Mutating a nanobody against a DUF2846 domain-containing protein

The target was the DUF2846 domain-containing protein from Thioclava sp. SK-1: MIWLWWALAAVAQDRPEGLLWVHSDLPRVFPLQVQTDAGRDYYLELRSTEDERRVLGAYVRGGAFFRVLTPPGAYRIAIVSGRDWDAQAHVFKEPGQAIILDEVFRFRAGFARKNGWLLDLRDTGQGADLHQIGLCQRLSFEQVTPEPEDPFAARFQTDVIERFCG

The starting nanobody, numbered sequentially rather than by an antibody scheme, was: DVQLQASGGGSVQAGGSLRLSCVASQNIENIPELGWYRQVPGSQRERVALILYGKIMYAGSVEGRFTISRDNAKNSIYLQMNNLKPEDSAVYYCRAVTGDDYWGQGTQVTVSS

In silico complex, binder last:
């Protein structure tokens, strides 16, 4: 009885997921993906390189799939890990580490793609492995083979789809 | 809601020192992010020094010359600037980030050759 009560109390934390806030009028269409180990959660912010304005904040549940779309621009990214999230103050009450990346992350359109970034925070205490990624448009053909009596009935359907690409 | 009052700017010859102060309207002990930034008119605002959850980071152009510190008893953050150069001339802004984003009004630093 007491042991079960402790287990339930330890699970009752406020853990948001994904995008928390955005301070930009520009459309969010560029991918930001983050890979993490389980055990701690993460809070990240995009800050404009023009004036250090805070543009976007997001919550990453450690070990879970994470992807958000960002506005276009050049940003620095600040990341903190921790436990016991305070949703009103946007801070961890039990902070772990700050991960301050010096890189400038450019989110911009390319030819037939929307360029973004993957941050791999696994097995790292202080940095990240960084990879460019994108959303790519492709034509998808679905051939609908007609029955023998009507060879022209429905030969192809063409869709424009977006998928993540390396 | 945090109000920040920056002070300590002035004119100094190259090689000199200044200490900037920033007094907060409330207790800073639990503020996770404190920093100093600078801006020259017509240019982007530059991060000079940052404290984030106790981790301190400096811009490369000031590393070894500038020191950020805090005094929780005085609700103040400081920037000790040594061996000043003409390129350090700017308006310096303190910043606190806790759920929201708060800036001081700025203090002018002018370094003459």
């Amino acid at each position: 009885m007491i042991w079960l009560w402790w287990a339930l109390a330890a699970v009752a934390q406020d853990r948001p997921e994904g995008l928390l806030w955005v301070h930009s009028d520009l459309p969010r269409v560029f991918p930001l993906q983050v890979q993490t180990d389980a055990g701690r959660d993460y809070y990240l912010e995009l800050r404009s390189t023009e004036d250090e304005r805070r543009v976007l904040g997001a919550y990453v549940r450690g070990g879970a799939f994470f992807r958000v779309l960002t506005p276009p621009g050049a940003y620095r990214i600040a990341i903190v890990s921790g436990r016991d999230w305070d949703a009103q103050a946007h801070v961890f009450k039990e902070p772990g580490q700050a991960i301050i990346l010096d890189e400038v992350f450019r989110f911009r359109a390319g030819f037939a793609r929307k360029n973004g970034w993957l941050l791999d925070l696994r097995d790292t205490g202080q940095g990240a492995d960084l990879h460019q990624i994108g959303l790519c448009q492709r034509l998808s053909f679905e051939q609908v083979t007609p029955e023998p009596e009507d060879p022209f009935a429905a030969r192809f359907q063409t869709d424009v789809i977006e998928r993540f690409c390396g | 809601d945090v109000q920040l009052q920056a002070s300590g700017g002035g004119s100094v010859q190259a090689g000199g020192s200044l200490r900037l102060s920033c007094v907060a309207s409330q207790n800073i002990e639990n503020i996770p992010e404190l920093g100093w930034y600078r801006q020259v008119p017509g240019s982007q605002r530059e991060r000079v020094a940052l404290i984030l959850y106790g981790k301190i980071m400096y811009a490369g152009s000031v590393e070894g010359r500038f020191t950020i510190s805090r005094d929780n008893a005085k609700n103040s953050i400081y920037l000790q600037m040594n061996n000043l150069k003409p390129e350090d001339s700017a308006v310096y802004y303190c910043r606190a980030v806790t759920g929201d984003d708060y800036w001081g009004q700025g203090t002018q630093v002018t370094v003459s050759s």

All structures and binding outcomes here are computed predictions, untested by experiment.

Mutant 1. Carrying p.Leu50Ile in CDR2 and p.Thr98Ile in CDR3, the binder was predicted to interact more strongly with the target than the starting design did. Before and after, position 50 only grazed the target's Ile100 and position 98 its Ala89. Both mutations put a β-branched, nonpolar side chain beside a nonpolar neighbor, but the contacts did not explain the gain. This mutant became the parent.

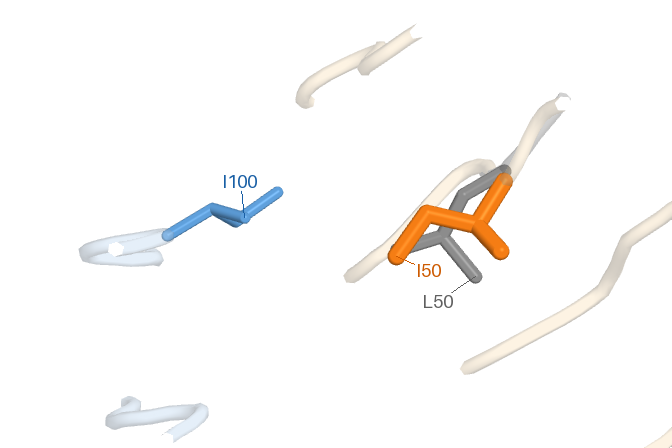
Close-up of p.Leu50Ile near the target's Ile100, with the old side chain gray, the new one orange and target residues blue. The close-ups each come from a single predicted structure, whose polar contacts are dashed; a bond that most other predictions lack is treated as absent in the text.

Mutant 2. With p.Tyr53Ile in CDR2 and p.Ile98Trp and p.Asp100Glu in CDR3, recognition was expected to deteriorate sharply. No reliable binding pose emerged. The parent's Tyr53 had rested on the target's Val80 and Pro95 and hydrogen-bonded to the backbone of Phe92, whereas the other two positions were peripheral. Isoleucine has neither the ring nor the hydroxyl, a plausible cause, although the bulky tryptophan could also have interfered. The parent was kept.

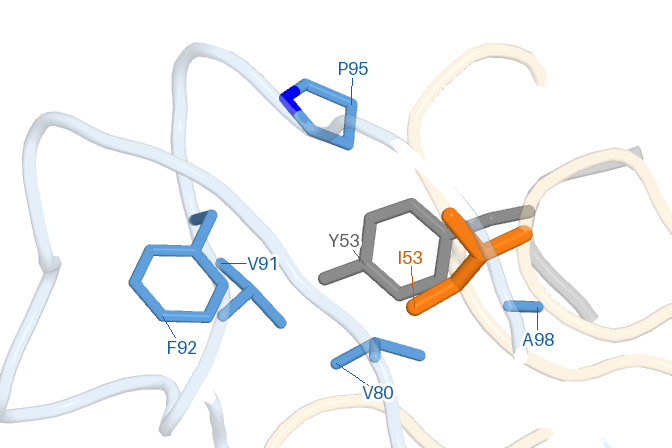
p.Tyr53Ile, overlaid on the parent's pose, with the target's Val80, Phe92 and Pro95.

Mutant 3. When p.Leu52Thr in CDR2 was modeled with p.Arg95Asp and p.Ile98Trp in CDR3, the complex was greatly destabilized. The binder could not be placed with confidence. Its Leu52 had covered the target's Val80, Ala98 and Ile100, a nonpolar strand surface that threonine would probably cover poorly. Its Arg95, though close to the target's positively charged Arg47, had hydrogen-bonded to the backbone of Glu52, which a short aspartate was unlikely to do. The mutations were discarded.

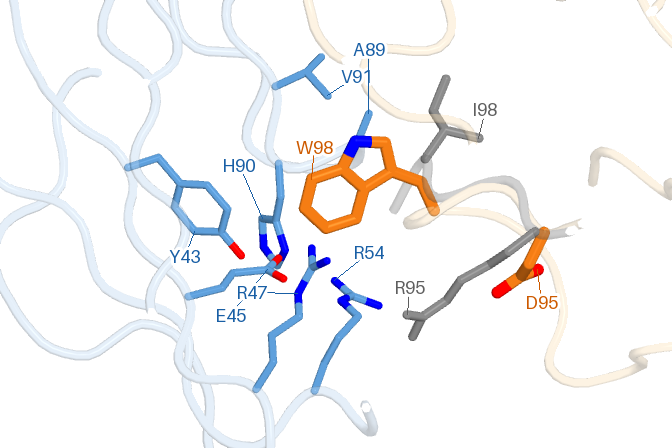
p.Ile98Trp and p.Arg95Asp, overlaid on the parent's pose, with the target's Arg47, Arg54 and Ala89.

Mutant 4. Bearing p.Leu52Ser and p.Tyr53Trp in CDR2, the binder formed a far weaker predicted interaction than the parent. Its position on the target became uncertain. Serine presumably left the patch around the target's Val80 and Ile100 uncovered, and tryptophan may not have fitted against Pro95 as tyrosine had. Either could have been responsible, and neither was retained.

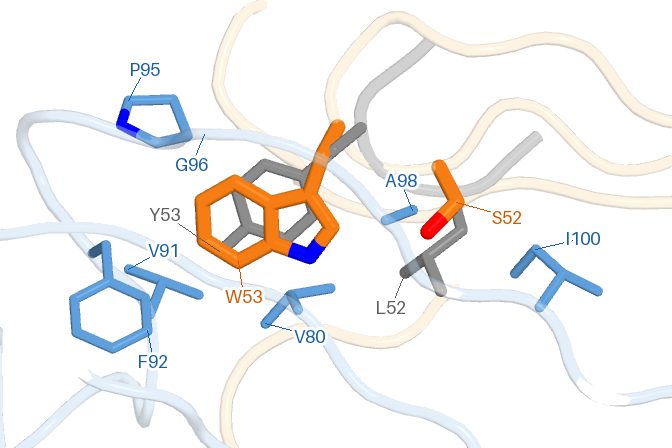
p.Tyr53Trp and p.Leu52Ser with the target's Val80, Pro95, Ala98 and Ile100.

Mutant 5. With p.Glu33Asp in CDR1 and p.Val97Ala and p.Asp100His in CDR3, predicted recognition deteriorated greatly. There was no dependable pose to inspect. In the parent, Glu33 had formed a salt bridge with the target's Arg47, while Val97 lay against its Arg54 and Asp100 brushed that same arginine. Aspartate preserved the charge at position 33, so reduced packing and the loss of an acid near Arg54 were reasonable, unproven suspects. The parent stood.

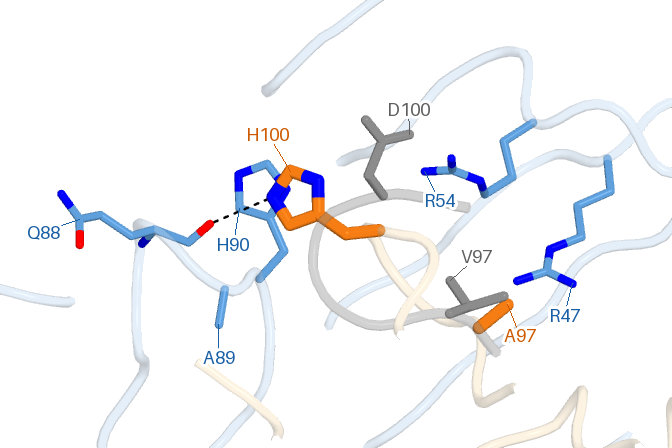
p.Val97Ala and p.Asp100His with the target's Arg47, Arg54 and Ala89.

Mutant 6. Modeling p.Lys55Pro in CDR2 with p.Gly99Ala and p.Asp100His in CDR3 left the complex much less stable. No convincing arrangement was found. The binder's Lys55 had hydrogen-bonded to the backbone of the target's Ala98 and leaned on Ala98 and Ile100, and its Gly99 had made a backbone-to-backbone hydrogen bond with Ala89. Proline cannot donate a hydrogen bond and restricts the chain, so it may have disrupted CDR2, although the CDR3 mutations could also have mattered. None was kept.

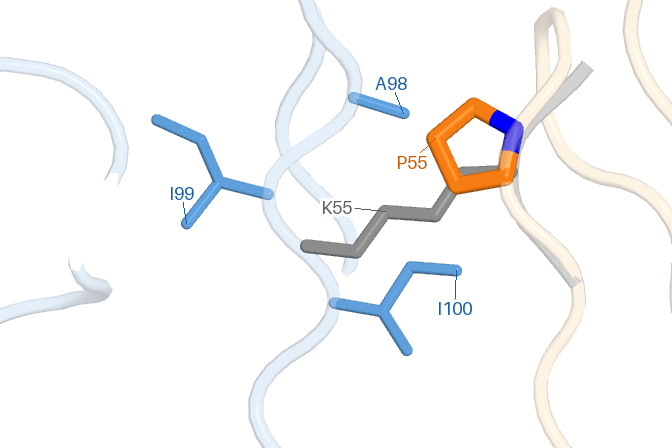
p.Lys55Pro, overlaid on the parent's pose, with the target's Ala98, Ile99 and Ile100.

Mutant 7. Carrying p.Arg95Lys and p.Gly99Ser in CDR3, the binder was predicted to hold the target far more weakly than the parent. The model gave no trustworthy pose. Lysine kept the charge but lacked arginine's broad guanidinium group, perhaps costing the bond to the target's Glu52 backbone. Serine may have unsettled the backbone pairing with the target's Ala89. Both were set aside.

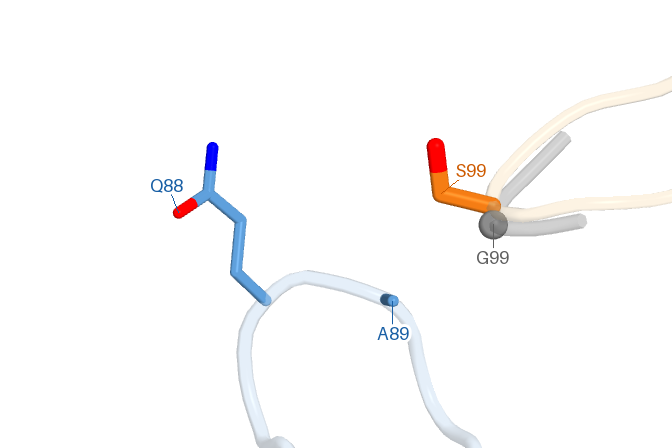
p.Gly99Ser beside the target's Gln88 and Ala89.

Mutant 8. Given p.Val97Gln and p.Gly99Val in CDR3, recognition was expected to decline steeply. Again the binder had no well-defined placement. Glutamine replaced a compact nonpolar contact on the target's Arg54 with a flexible polar one. Valine, branched close to the main chain, may have hindered the backbone conformation that glycine had adopted beside the target's Ala89. The parent was unchanged.

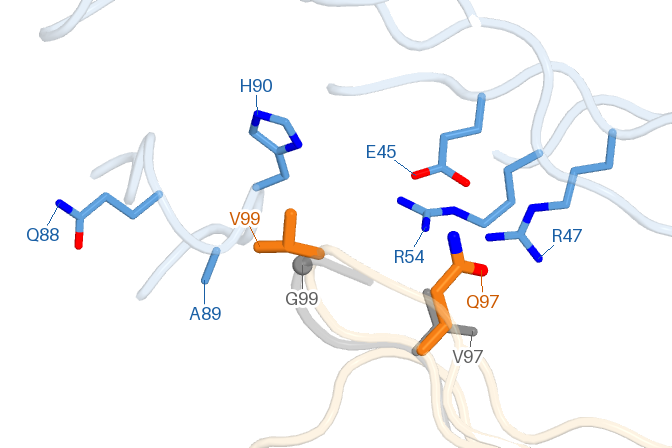
p.Gly99Val and p.Val97Gln, overlaid on the parent's pose, with the target's Arg54, Gln88 and Ala89.

Mutant 9. When p.Leu52Tyr in CDR2 was modeled with p.Val97Ile and p.Gly99Asn in CDR3, the complex was stabilized. Tyr52 kept leucine's contacts with the target's Ala98 and Ile100 and reached Ala78 and Ile79 in place of Val80, as might suit a broad ring lying across strands. Ile97 still rested on the target's Arg54. Asn99 traded glycine's backbone pairing with Ala89 for packing against that residue and a hydrogen bond from its own backbone to Arg54. Asparagine tolerates unusual backbone angles better than alanine, serine or valine, which may have helped. The binder's Tyr53 lost its bond to the target's Phe92, evidently an affordable loss. No mutation could be credited alone, and all three entered the new parent.

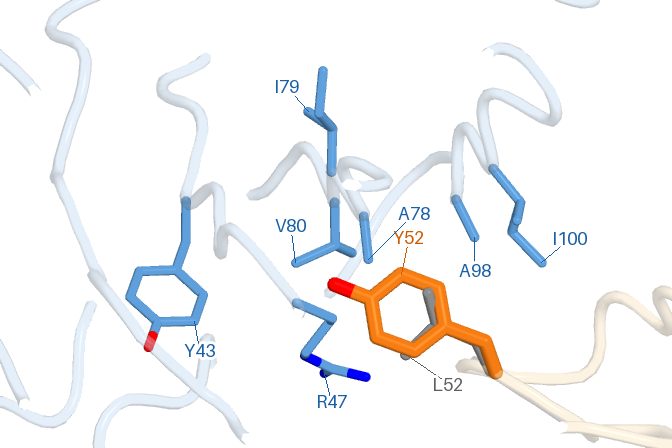
p.Leu52Tyr with the target's Ala78, Ile79, Val80, Ala98 and Ile100.

Mutant 10. With p.Tyr53Phe in CDR2 and p.Asn99Ser in CDR3, the binder's predicted interaction was much weaker than the parent's. No credible pose remained. Phenylalanine should have been able to pack on the target's Val80, Pro95 and Ala98 as tyrosine had, so the old contacts did not readily explain the loss. Serine at position 99, also present in mutant 7, may have been a poor fit between the target's Arg54 and Ala89. Neither was adopted.

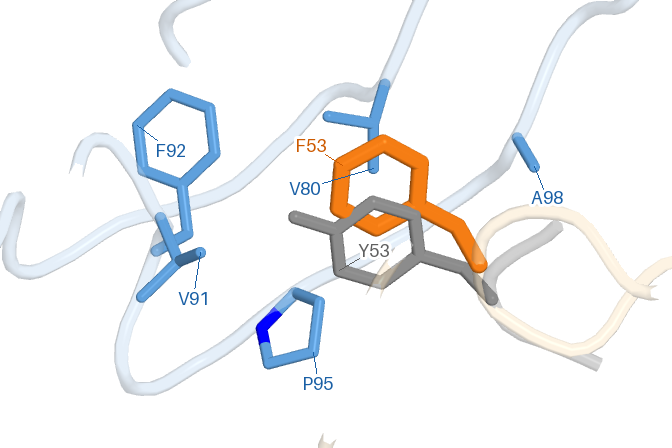
p.Tyr53Phe, overlaid on the parent's pose, with the target's Val80, Phe92, Pro95 and Ala98.

Mutant 11. With p.Met57Arg in CDR2 and p.Asn99Gln and p.Asp101Gln in CDR3, recognition was predicted to worsen greatly. Yet several contacts appeared. Arg57 kept the packing on the target's Ile100 and added a salt bridge to its Asp102. Gln99 preserved asparagine's contacts and bonded to the target's Gln88 backbone, and the binder's Lys55 regained its bond to the target's Ala98. The evident loss was the salt bridge from the parent's Asp101 to the target's Arg54, which neutral glutamine reduced to packing. That pairing may have mattered more than the additions, whose polar groups would also have had to shed water. The parent was retained.

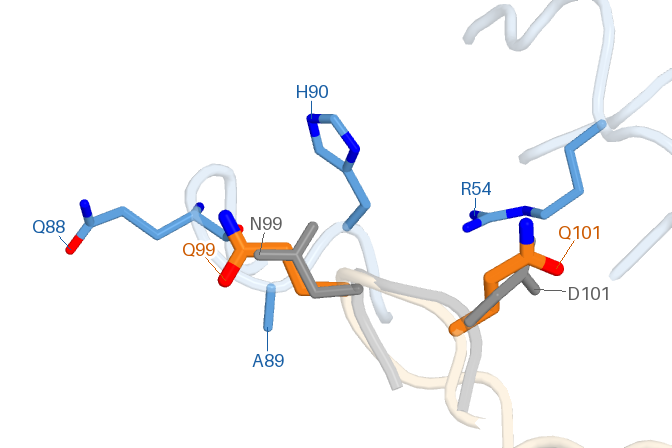
p.Asn99Gln and p.Asp101Gln with the target's Arg54, Gln88, Ala89 and His90.

Mutant 12. When p.Arg95His, p.Asp100Tyr and p.Asp101Tyr were modeled in CDR3, the complex was severely destabilized. The binder's location could not be resolved. Histidine was probably too short to reach the target's Glu52 backbone, and the tyrosines removed both acids near its Arg54, including the salt-bridge partner. These mutations were dropped.

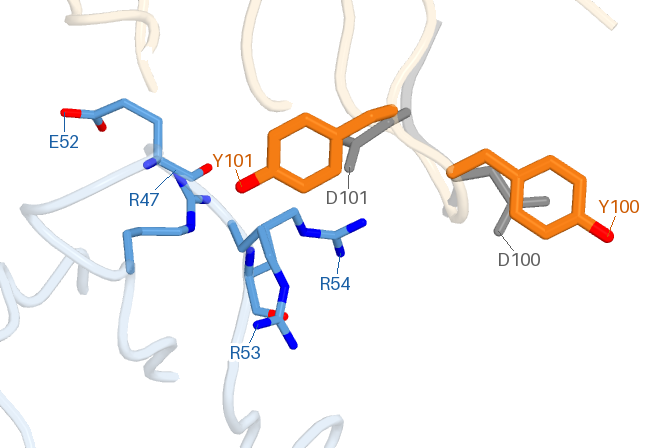
p.Asp101Tyr and p.Asp100Tyr, overlaid on the parent's pose, with the target's Glu52, Arg53 and Arg54.

Mutant 13. Carrying p.Glu33Asp in CDR1 and p.Met57Phe in CDR2, the binder was predicted to engage the target more strongly than the parent. Asp33 maintained the salt bridge with the target's Arg47, suggesting that this mutation alone had not undone mutant 5. Where methionine had touched the target's Ile100, Phe57 also covered Ile99, plausibly extending the nonpolar interface. The binder's Lys55 also recovered its hydrogen bond to the target's Ala98 backbone. Both mutations were carried forward, their separate contributions unknown.

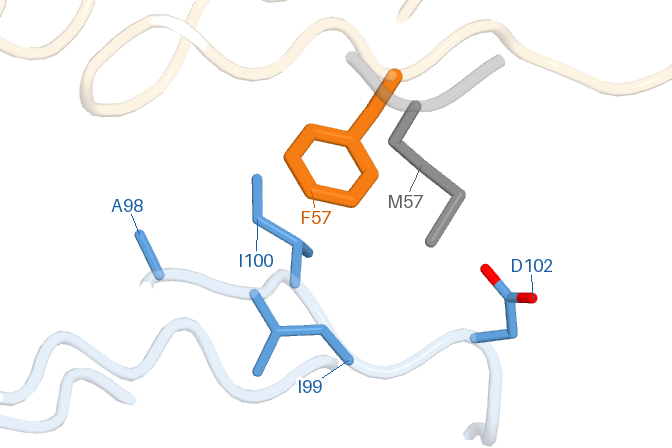
p.Met57Phe with the target's Ala98, Ile99, Ile100 and Asp102.

Mutant 14. With p.Tyr53Ser and p.Phe57Tyr in CDR2, expected recognition fell sharply. The model could not settle on a pose. Serine removed the ring that had lain on the target's Val80, Pro95 and Ala98, while tyrosine brought a hydroxyl toward its nonpolar Ile99 and Ile100. Losing the ring seemed the larger disturbance, but the two were not tested apart. The parent stayed.

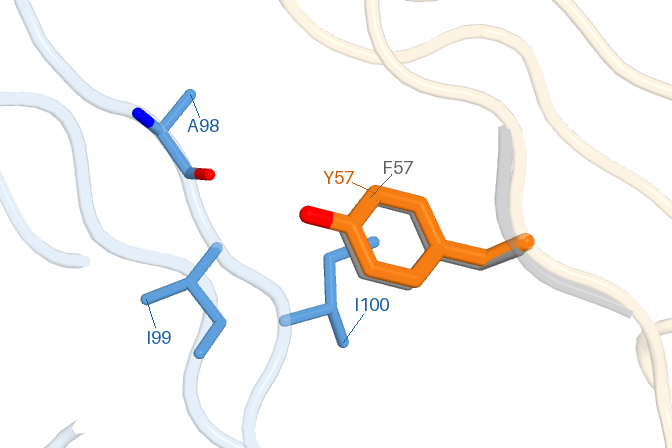
p.Phe57Tyr, overlaid on the parent's pose, with the target's Ala98, Ile99 and Ile100.

Mutant 15. When p.Lys55Asn in CDR2 was modeled with p.Ile98Thr and p.Asp100Asn in CDR3, the complex was destabilized. The shorter Asn55 merely brushed the target's Ala98, without lysine's hydrogen bond. Thr98 grazed the target's Arg54 instead of Ala89, and position 100 stayed marginal. The binder's Asn99 also lost its packing on Ala89, and its Asp101 lost the salt bridge to Arg54, suggesting that CDR3 had shifted. The mutations were not kept.

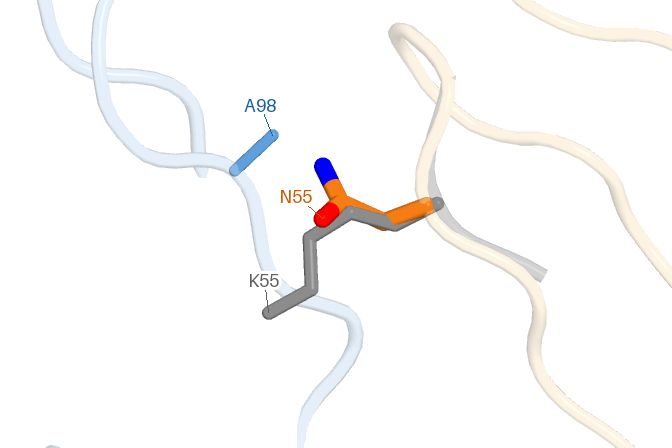
p.Lys55Asn beside the target's Ala98.

The best design overall was mutant 13, with a confidently modeled interface and far better predicted binding than the start. It combined p.Glu33Asp, p.Leu50Ile, p.Leu52Tyr, p.Met57Phe, p.Val97Ile, p.Thr98Ile and p.Gly99Asn: DVQLQASGGGSVQAGGSLRLSCVASQNIENIPDLGWYRQVPGSQRERVAIIYYGKIFYAGSVEGRFTISRDNAKNSIYLQMNNLKPEDSAVYYCRAIINDDYWGQGTQVTVSS

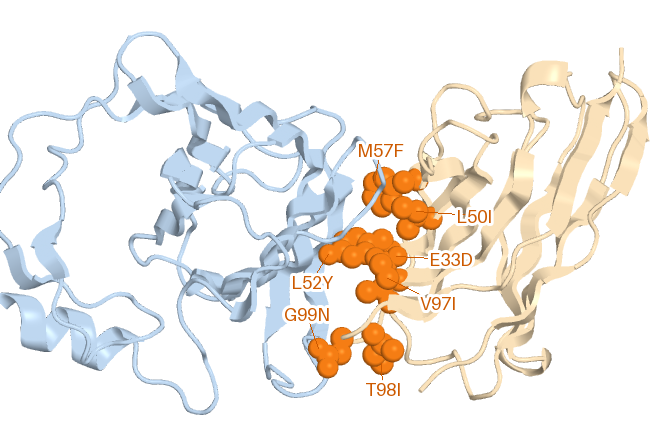
The whole final complex, with the target pale blue, the binder pale orange and side chains that differ from the start as orange spheres.

The predictions favored a binder that covered the target's nonpolar strands with CDR2. Aromatic Tyr52, Tyr53 and Phe57, beside Ile50, spanned the target's Ala78 to Val80, Pro95 and Ala98 to Ile100, while the long Lys55 reached the Ala98 backbone. They also favored acids at binder positions 33 and 101, paired with the target's Arg47 and Arg54. In CDR3, Arg95 bonded to the target's Glu52 backbone, nonpolar Ile97 rested on Arg54, and Asn99 ultimately hydrogen-bonded to Arg54, Gln88, Ala89 and His90. The binder's Pro32, Tyr37 and Gln44, never varied, packed against the target's loops.

The predictions disfavored mutants with small polar residues at binder position 52, any tested replacement of Tyr53, Lys55 or Arg95, loss of either aspartate at 100 or 101, tryptophan at 98, or alanine, serine, valine or glutamine at 99. Because every mutant carried several mutations, these were warnings about combinations, and no single substitution was shown to be responsible.